# Side-chain swaps in a minibinder against an IrrE N-terminal-like domain

The surface this binder covers is a stretch of β-strands and neighbouring loops on an IrrE N-terminal-like domain-containing protein from Thermoanaerobacteraceae. The binder, a helical chain of 70 residues, meets it mainly through its second helix. All structures and binding outcomes here come from computer prediction, and none from an assay.

Target: MNIKTIAEEIYNMYHTRDPREIVNYMGGVVVYTNHLDNNILGLSTVTNNNLWIIGVNSKIHNSQLVRFVIAHEIGHKVLHGLSSDTFLKRNTLFNLGKLENQADEFALNLLYSDEDLKDILEYVGSELFCTAFKINHSVFEKVVRERLLKSEI

Starting binder: MDDDKDEEYREAREQVLDVIDSGNKENYEEAKLIITGILTQVYKKNGAPEEVVEAVIEKFLKRLDEFLKK

In silico complex, binder last:
Amino acid sequence: MNIKTIAEEIYNMYHTRDPREIVNYMGGVVVYTNHLDNNILGLSTVTNNNLWIIGVNSKIHNSQLVRFVIAHEIGHKVLHGLSSDTFLKRNTLFNLGKLENQADEFALNLLYSDEDLKDILEYVGSELFCTAFKINHSVFEKVVRERLLKSEI
Amino acid sequence: MDDDKDEEYREAREQVLDVIDSGNKENYEEAKLIITGILTQVYKKNGAPEEVVEAVIEKFLKRLDEFLKK
Repeated sequence: MNIKTIAEEIYNMYHTRDPREIVNYMGGVVVYTNHLDNNILGLSTVTNNNLWIIGVNSKIHNSQLVRFVIAHEIGHKVLHGLSSDTFLKRNTLFNLGKLENQADEFALNLLYSDEDLKDILEYVGSELFCTAFKINHSVFEKVVRERLLKSEI
Repeated sequence: MDDDKDEEYREAREQVLDVIDSGNKENYEEAKLIITGILTQVYKKNGAPEEVVEAVIEKFLKRLDEFLKK
């Protein structure tokens, strides 16, 4: 499974990197709420009537983090499936850390152009960016290697 | 009179009550999100002020908590 390619297909399909527009095109809704546990930045599910709901914790005041959280949840929808049955399987699977890393990898590839990634590296730095967005540094390094370093040989 | 609006509210409440009746500790955060999402969508679509939407959400989340006895 090539997560970079999947994210590119989503971008090509909808002609936008804006995660709120993508959720709308995919028939979902985003709710900004204080009713999520304080340790949860975002959560998503599908109702029995097939309504896809993305919850974003209202304590998040950084708009770029909000965008990342939404893109991460799109990653779960696209890569991992979200039905009542799939939700139970995902939450009981031993590899929860792997699924979260995959959703982060998807989000990075969806949200950021090559130029955006270069700007992050130049003006913010990978360590500060990953700490602020709670991304495993190895996931960010994988994205950078795949998109920015491969073309230099 | 807005009969379509009343029917949407009734249908949303039925869905929310079904979510509560199916609630357990394993799906608690998911149940809260479904309740919140359904009520937000229907009430905001019909022009309800944010304070009304929040009051309705809190009412049903309290009912979920009582069902689970947390």

Each variant is built on, and compared with, the reference: the best design up to that point. Swaps always refer to binder residues.

## E30I

The binder's Glu30 hydrogen-bonds to the target's Thr45 and rests against Phe87. How does E30I look for binding?

Poor: predicted binding deteriorates sharply. Isoleucine touches Leu43 and Thr45 but cannot make the hydrogen bond, and the binder's Gln15 loses its own to the target's Asn49. In this setting, those polar losses may outweigh the new packing.

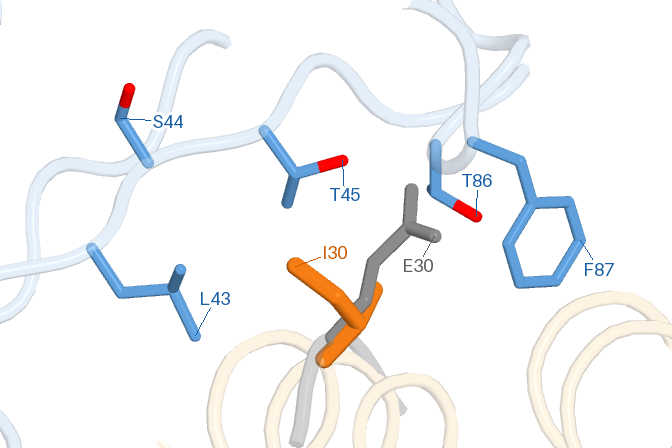
E30I beside the target's Leu43, Thr45 and Phe87, with the old side chain gray, the new one orange and target residues blue. In every panel, a dashed line is a polar contact in that particular model; the text counts only contacts that most of the models share.

## L33P

The binder's Leu33 nestles among the target's Leu43, Ser44, Thr45, Ile53 and Gly55. Does L33P leave the target bound more firmly?

No, far less firmly, by the prediction. No reliable bound arrangement emerges. Proline probably both disturbs the helix and leaves leucine's space unfilled.

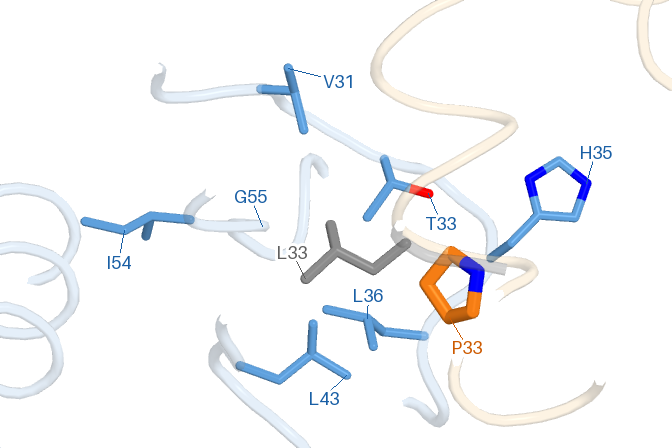
L33P with the target's Val31, Leu43 and Gly55.

## L33T

Would you expect L33T, at that same leucine over the target's strands, to loosen the binder's hold?

Yes, the modelled hold loosens greatly, and the binder's placement becomes uncertain. Threonine is likely too short and polar for this largely nonpolar patch.

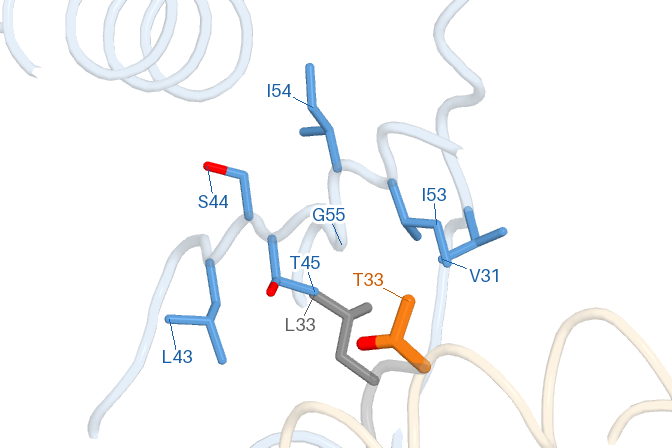
L33T laid onto the earlier design's pose, near the target's Leu43, Thr45 and Ile53.

## L33I, I34W and E54M

Next to Leu33, the binder's Ile34 lies on the target's Thr45 and Thr47, while its Glu54 hydrogen-bonds to His35. Are L33I, I34W and E54M together likely to hurt the interaction?

Yes, they are predicted to hurt it badly. Ile33 trades the target's Ile53 for Leu36, Trp34 reaches Phe87, and Met54 makes no lasting contact. The blame cannot be pinned on one swap.

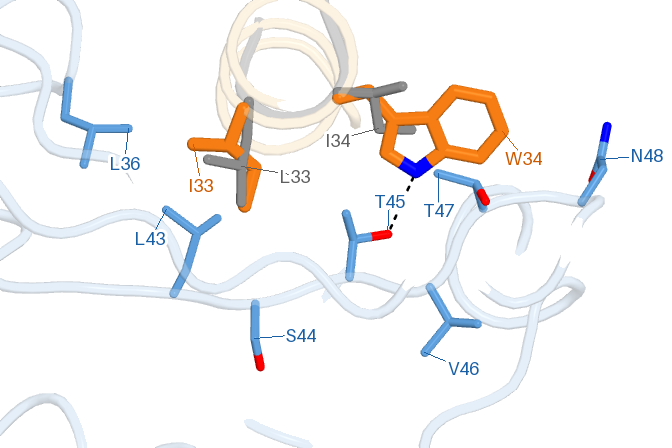
L33I and I34W by the target's Leu36, Leu43, Thr45 and Thr47.

## T36I

The binder's Thr36, on the second helix, only grazes the target's Thr33 and His35. What is the outlook for T36I?

Promising: computed binding improves, and this variant becomes the reference. Isoleucine settles against both residues and Val31 too. Its larger, nonpolar side chain plausibly fills space that threonine leaves open.

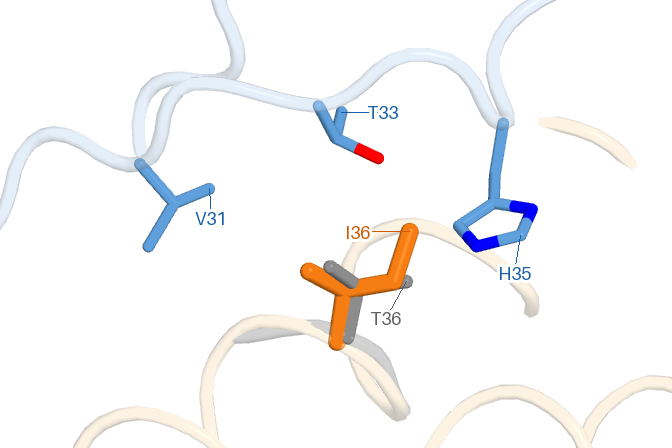
T36I facing the target's Val31, Thr33 and His35.

## E29V

The binder's Glu29 leans on the target's Asp37 and Ile40, hydrogen-bonding to the Asp37 backbone despite their like charges. Is the target held more firmly with E29V?

No, much less firmly in the model. Valine touches only the target's Leu36. Removing the charge apparently cannot make up for losing the hydrogen bond to this loop.

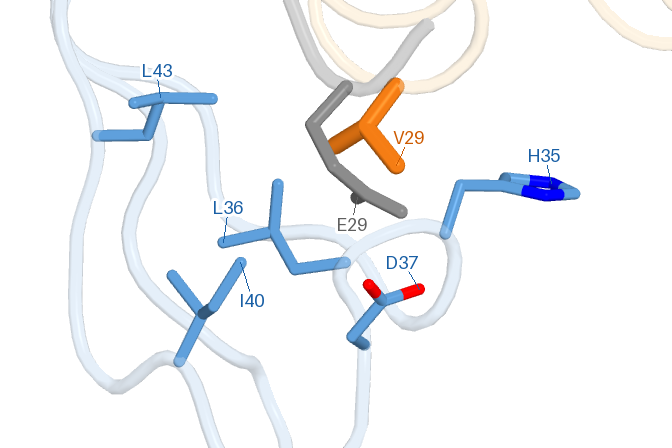
E29V beside the target's Leu36, Asp37 and Ile40.

## L33M

The binder's Leu33 still covers the strand patch around the target's Leu43, Thr45 and Ile53. Would L33M loosen the hold?

Yes, a large loosening is predicted. Methionine keeps Leu43 and Gly55 but shifts toward the target's Thr33 and Leu36, and the binder's Ile36 and Thr40 lose the target's Val31. Shape seems to matter here as well as hydrophobicity.

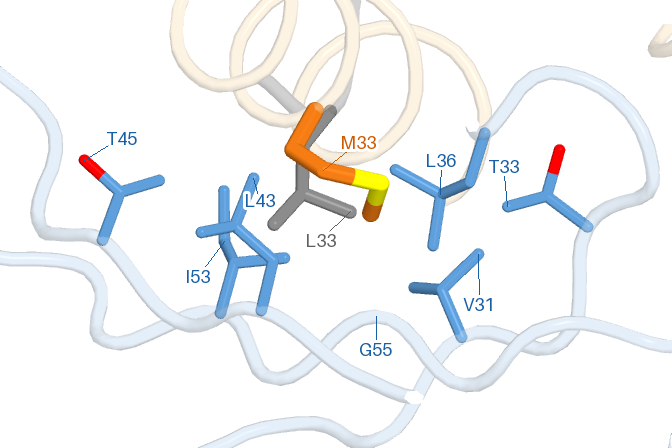
L33M among the target's Thr33, Leu36, Leu43 and Gly55.

## K32L, L33I and E54I

On the binder, Lys32 hydrogen-bonds to the backbone of the target's His35, Glu54 bonds to the same residue, and Leu33 sits on the strands. Should K32L, L33I and E54I harm the interaction?

Yes, the modelled harm is severe. Ile33 retains leucine's partners and Leu32 touches His35, but both hydrogen bonds vanish and Ile54 finds no stable partner. Those losses may contribute, though no swap is isolated.

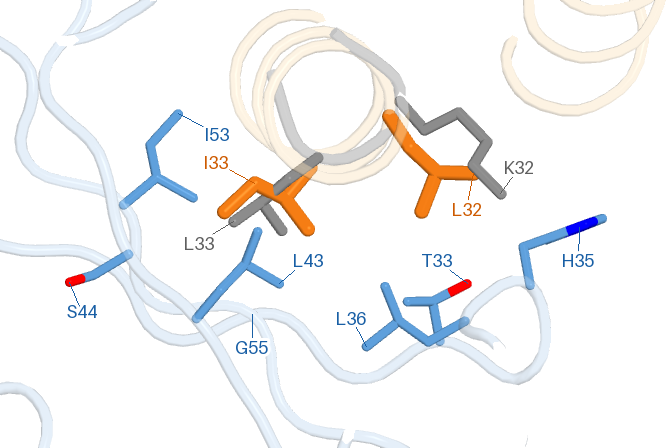
L33I and K32L near the target's His35, Leu43 and Ile53.

## I34W

In the reference, the binder's Ile34 rests on the target's Thr45. How does I34W look on its own?

Unfavorable: predicted binding declines. Yet tryptophan hydrogen-bonds to Thr45 and spreads across Val46, Thr47, Asn48, Ser84 and Phe87. These contacts do not explain the decline, but they show that touching more surface is no guarantee.

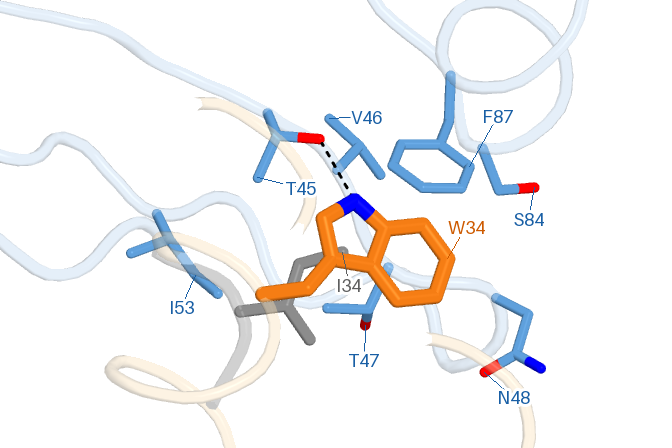
I34W with the target's Thr45, Thr47, Ser84 and Phe87.

## E29D, Q41L and E58P

The binder's Glu29 bonds to the target's Asp37 backbone, its Gln41 touches the target's Val29, and its Glu58 brushes His35. Do E29D, Q41L and E58P make for firmer binding?

No, binding is expected to be less firm. The shorter Asp29 keeps Ile40 but misses the hydrogen bond, Leu41 stays on Val29, and Pro58 meets His35. The missing bond and a proline within the third helix are both plausible causes.

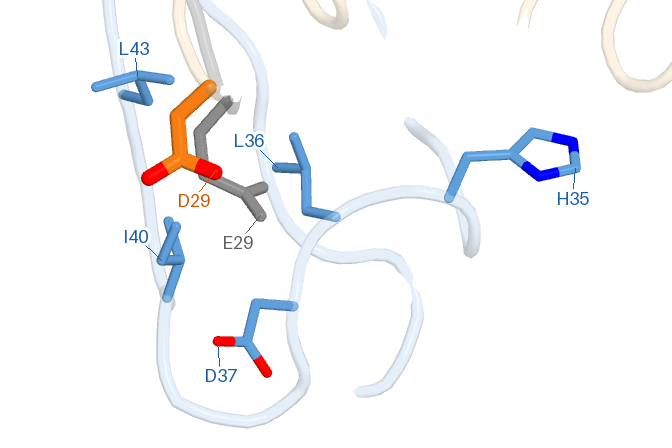
E29D next to the target's Asp37 and Ile40.

## L33M, E54D and L61R

The binder's Leu33 occupies the strand patch, while its Glu54 and Leu61 contact the target's His35. Would you expect L33M, E54D and L61R to weaken the grip?

Yes, the computed grip weakens drastically, with no trustworthy placement. L33M is damaging alone, so this says little about the other two swaps.

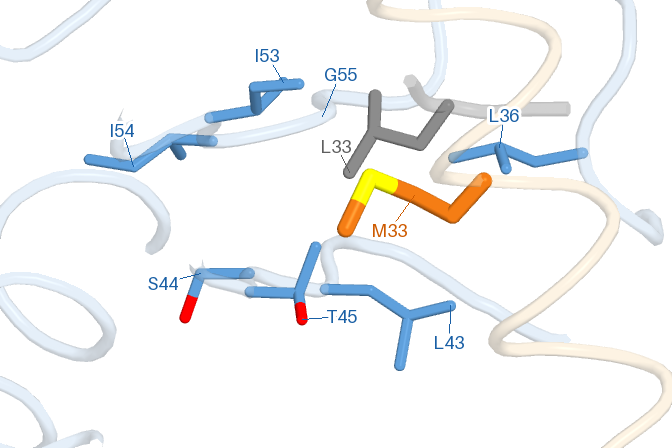
L33M near the target's Leu43, Thr45 and Ile53.

## E58Y

The binder's Glu58 makes only glancing contact with the target's His35. Is E58Y likely to hurt?

No, the predicted interaction stays about the same. Tyrosine forms no persistent contact, suggesting that this position lies at the fringe of the interface.

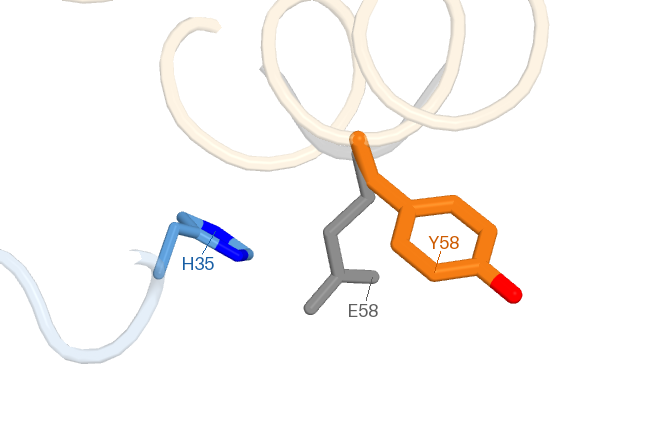
E58Y and the target's His35.

## E29A

The binder's Glu29 reaches the target's Asp37 backbone and Ile40. What are the prospects for E29A?

Poor, with a steep fall in modelled binding. Alanine scarcely reaches even Leu43. As with valine, a short nonpolar side chain appears unable to hold the loop.

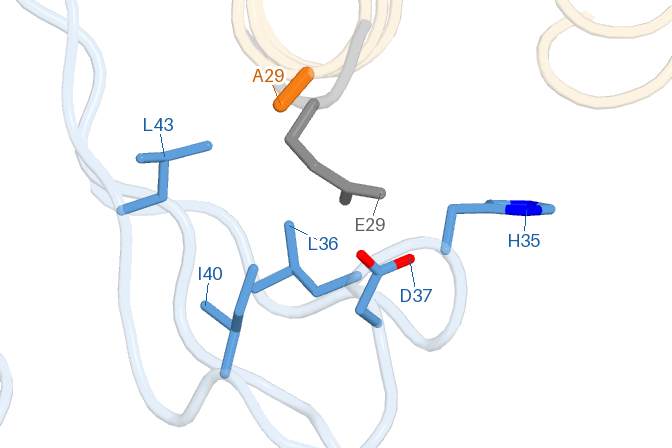
E29A with the target's Asp37, Ile40 and Leu43.

## E30I, I34K and Q41N

In this reference, the binder's Glu30 lies against the target's Leu43 and Phe87, with no hydrogen bond to Thr45. Its Ile34 touches Thr45, and its Gln41 the target's Val29. Do E30I, I34K and Q41N leave the target bound more firmly?

Yes, firmer binding is predicted, and all three swaps pass into the new reference. Ile30 contacts Leu43 and Thr45, Lys34 spans Thr45 and Thr47, and Asn41 meets Leu51. E30I may cost less now that there is no hydrogen bond to lose, but the credit belongs to the set.

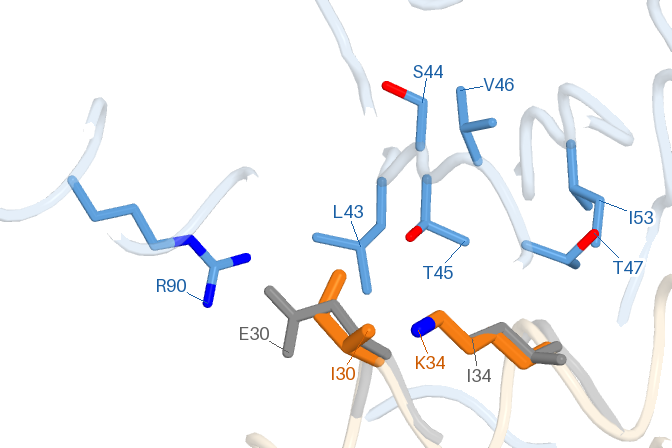
E30I and I34K over the target's Leu43, Thr45 and Thr47.

## E29Q

The binder's Glu29 still bonds to the target's Asp37 backbone and touches Ile40. Would E29Q loosen the hold?

No, the modelled hold is essentially unchanged. Glutamine preserves the bond and the packing, which suggests that reach and hydrogen bonding matter more here than charge.

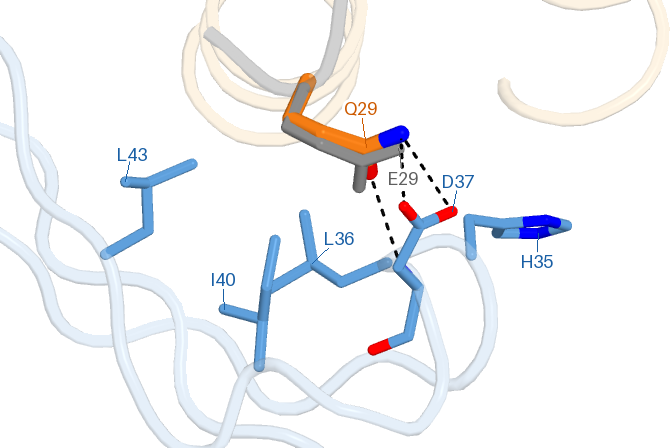
E29Q alongside the target's Asp37 and Ile40.

## E54Q

From the third helix, the binder's Glu54 hydrogen-bonds to the target's His35. Is E54Q likely to damage the interaction?

No, it is expected to stay much the same. Glutamine only skims His35, so that hydrogen bond seems dispensable.

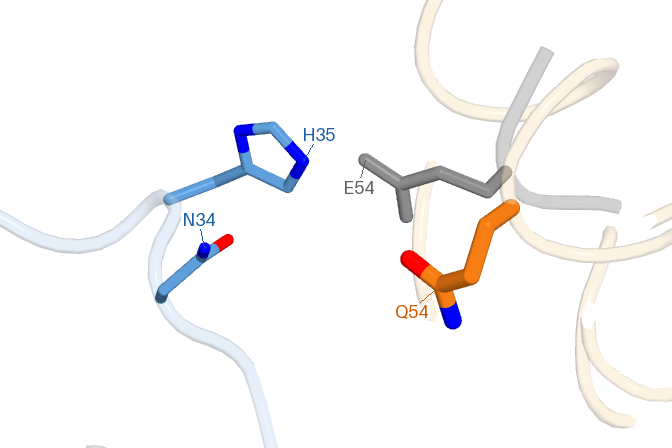
E54Q near the target's Asn34 and His35.

## L33H, K34L and I36S

The binder's Leu33 fills the strand patch, its Lys34 lies on the target's Thr45 and Thr47, and its Ile36 covers the target's Val31, Thr33 and His35. How do L33H, K34L and I36S look for binding?

Very poor in the prediction, which finds no convincing bound arrangement. Making positions 33 and 36 polar probably undermines the nonpolar packing, though the individual effects are unresolved.

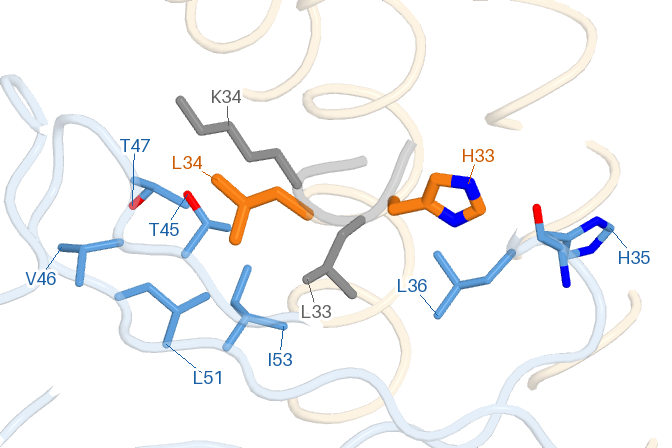
L33H and K34L laid onto the earlier design's pose, by the target's Thr45, Thr47 and Ile53.

## F67Y

The binder's Phe67, late in the third helix, has no regular contact with the target. Does F67Y give firmer binding?

No, computed binding is about as firm as before. Tyrosine also stays clear of the target, so its hydroxyl presumably has nothing there to engage.

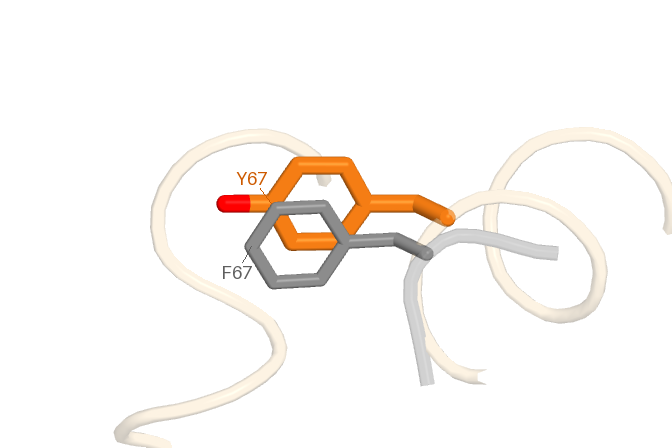
F67Y, with no target residue close enough to draw.

## E29K, I30W and K32E

The binder's Glu29 and Lys32 bond to the target's backbone at Asp37 and His35 respectively, and its Ile30 touches Leu43 and Thr45. Would you expect E29K, I30W and K32E to loosen the hold?

Yes, it is predicted to loosen greatly. Lys29 keeps only Ile40, Trp30 keeps only Leu43, and Glu32 hardly meets His35. Losing both backbone bonds is a likely factor, although the swaps act together.

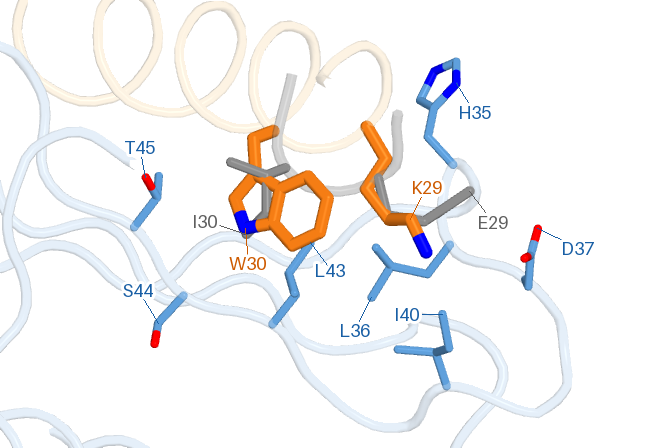
I30W and E29K near the target's Asp37, Ile40 and Leu43.

## What does this target want from a binder?

The best design carries E30I, I34K, T36I and Q41N. It has a confidently modelled interface and is predicted to bind far better than the starting binder.

Final binder: MDDDKDEEYREAREQVLDVIDSGNKENYEIAKLKIIGILTNVYKKNGAPEEVVEAVIEKFLKRLDEFLKK

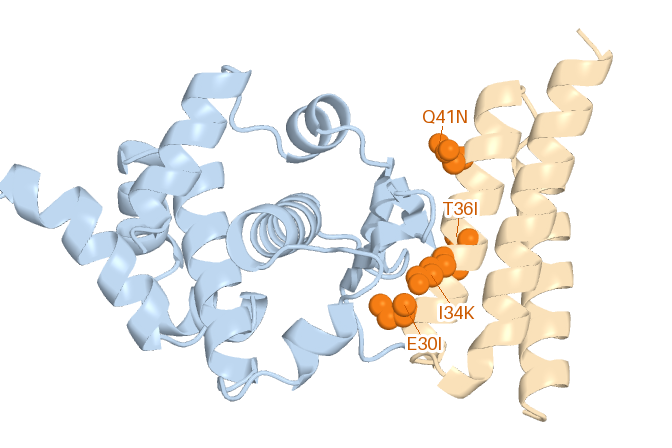
The final complex, with the target pale blue, the binder pale orange and side chains that differ from the start as orange spheres.

The predictions favor a helix laid across the target's strands, with leucine at binder position 33 against the target's Leu43, Thr45 and Ile53. Every variant replacing it fares much worse. Position 36 prefers isoleucine to threonine for covering the target's Val31, Thr33 and His35. Position 29 wants a side chain able to reach and hydrogen-bond to the target's Asp37 backbone, and glutamate or glutamine serves.

The binder's Ile30, Lys34 and Asn41 are favored as a set. Its Lys32, bonded to the target's His35 backbone, seems worth keeping, though it is never changed alone. Positions 54, 58 and 67 tolerate the single swaps tried.

The predictions argue against short side chains at 29, tryptophan at 34 and proline at 33, and against assuming that a swap behaves alike in every background.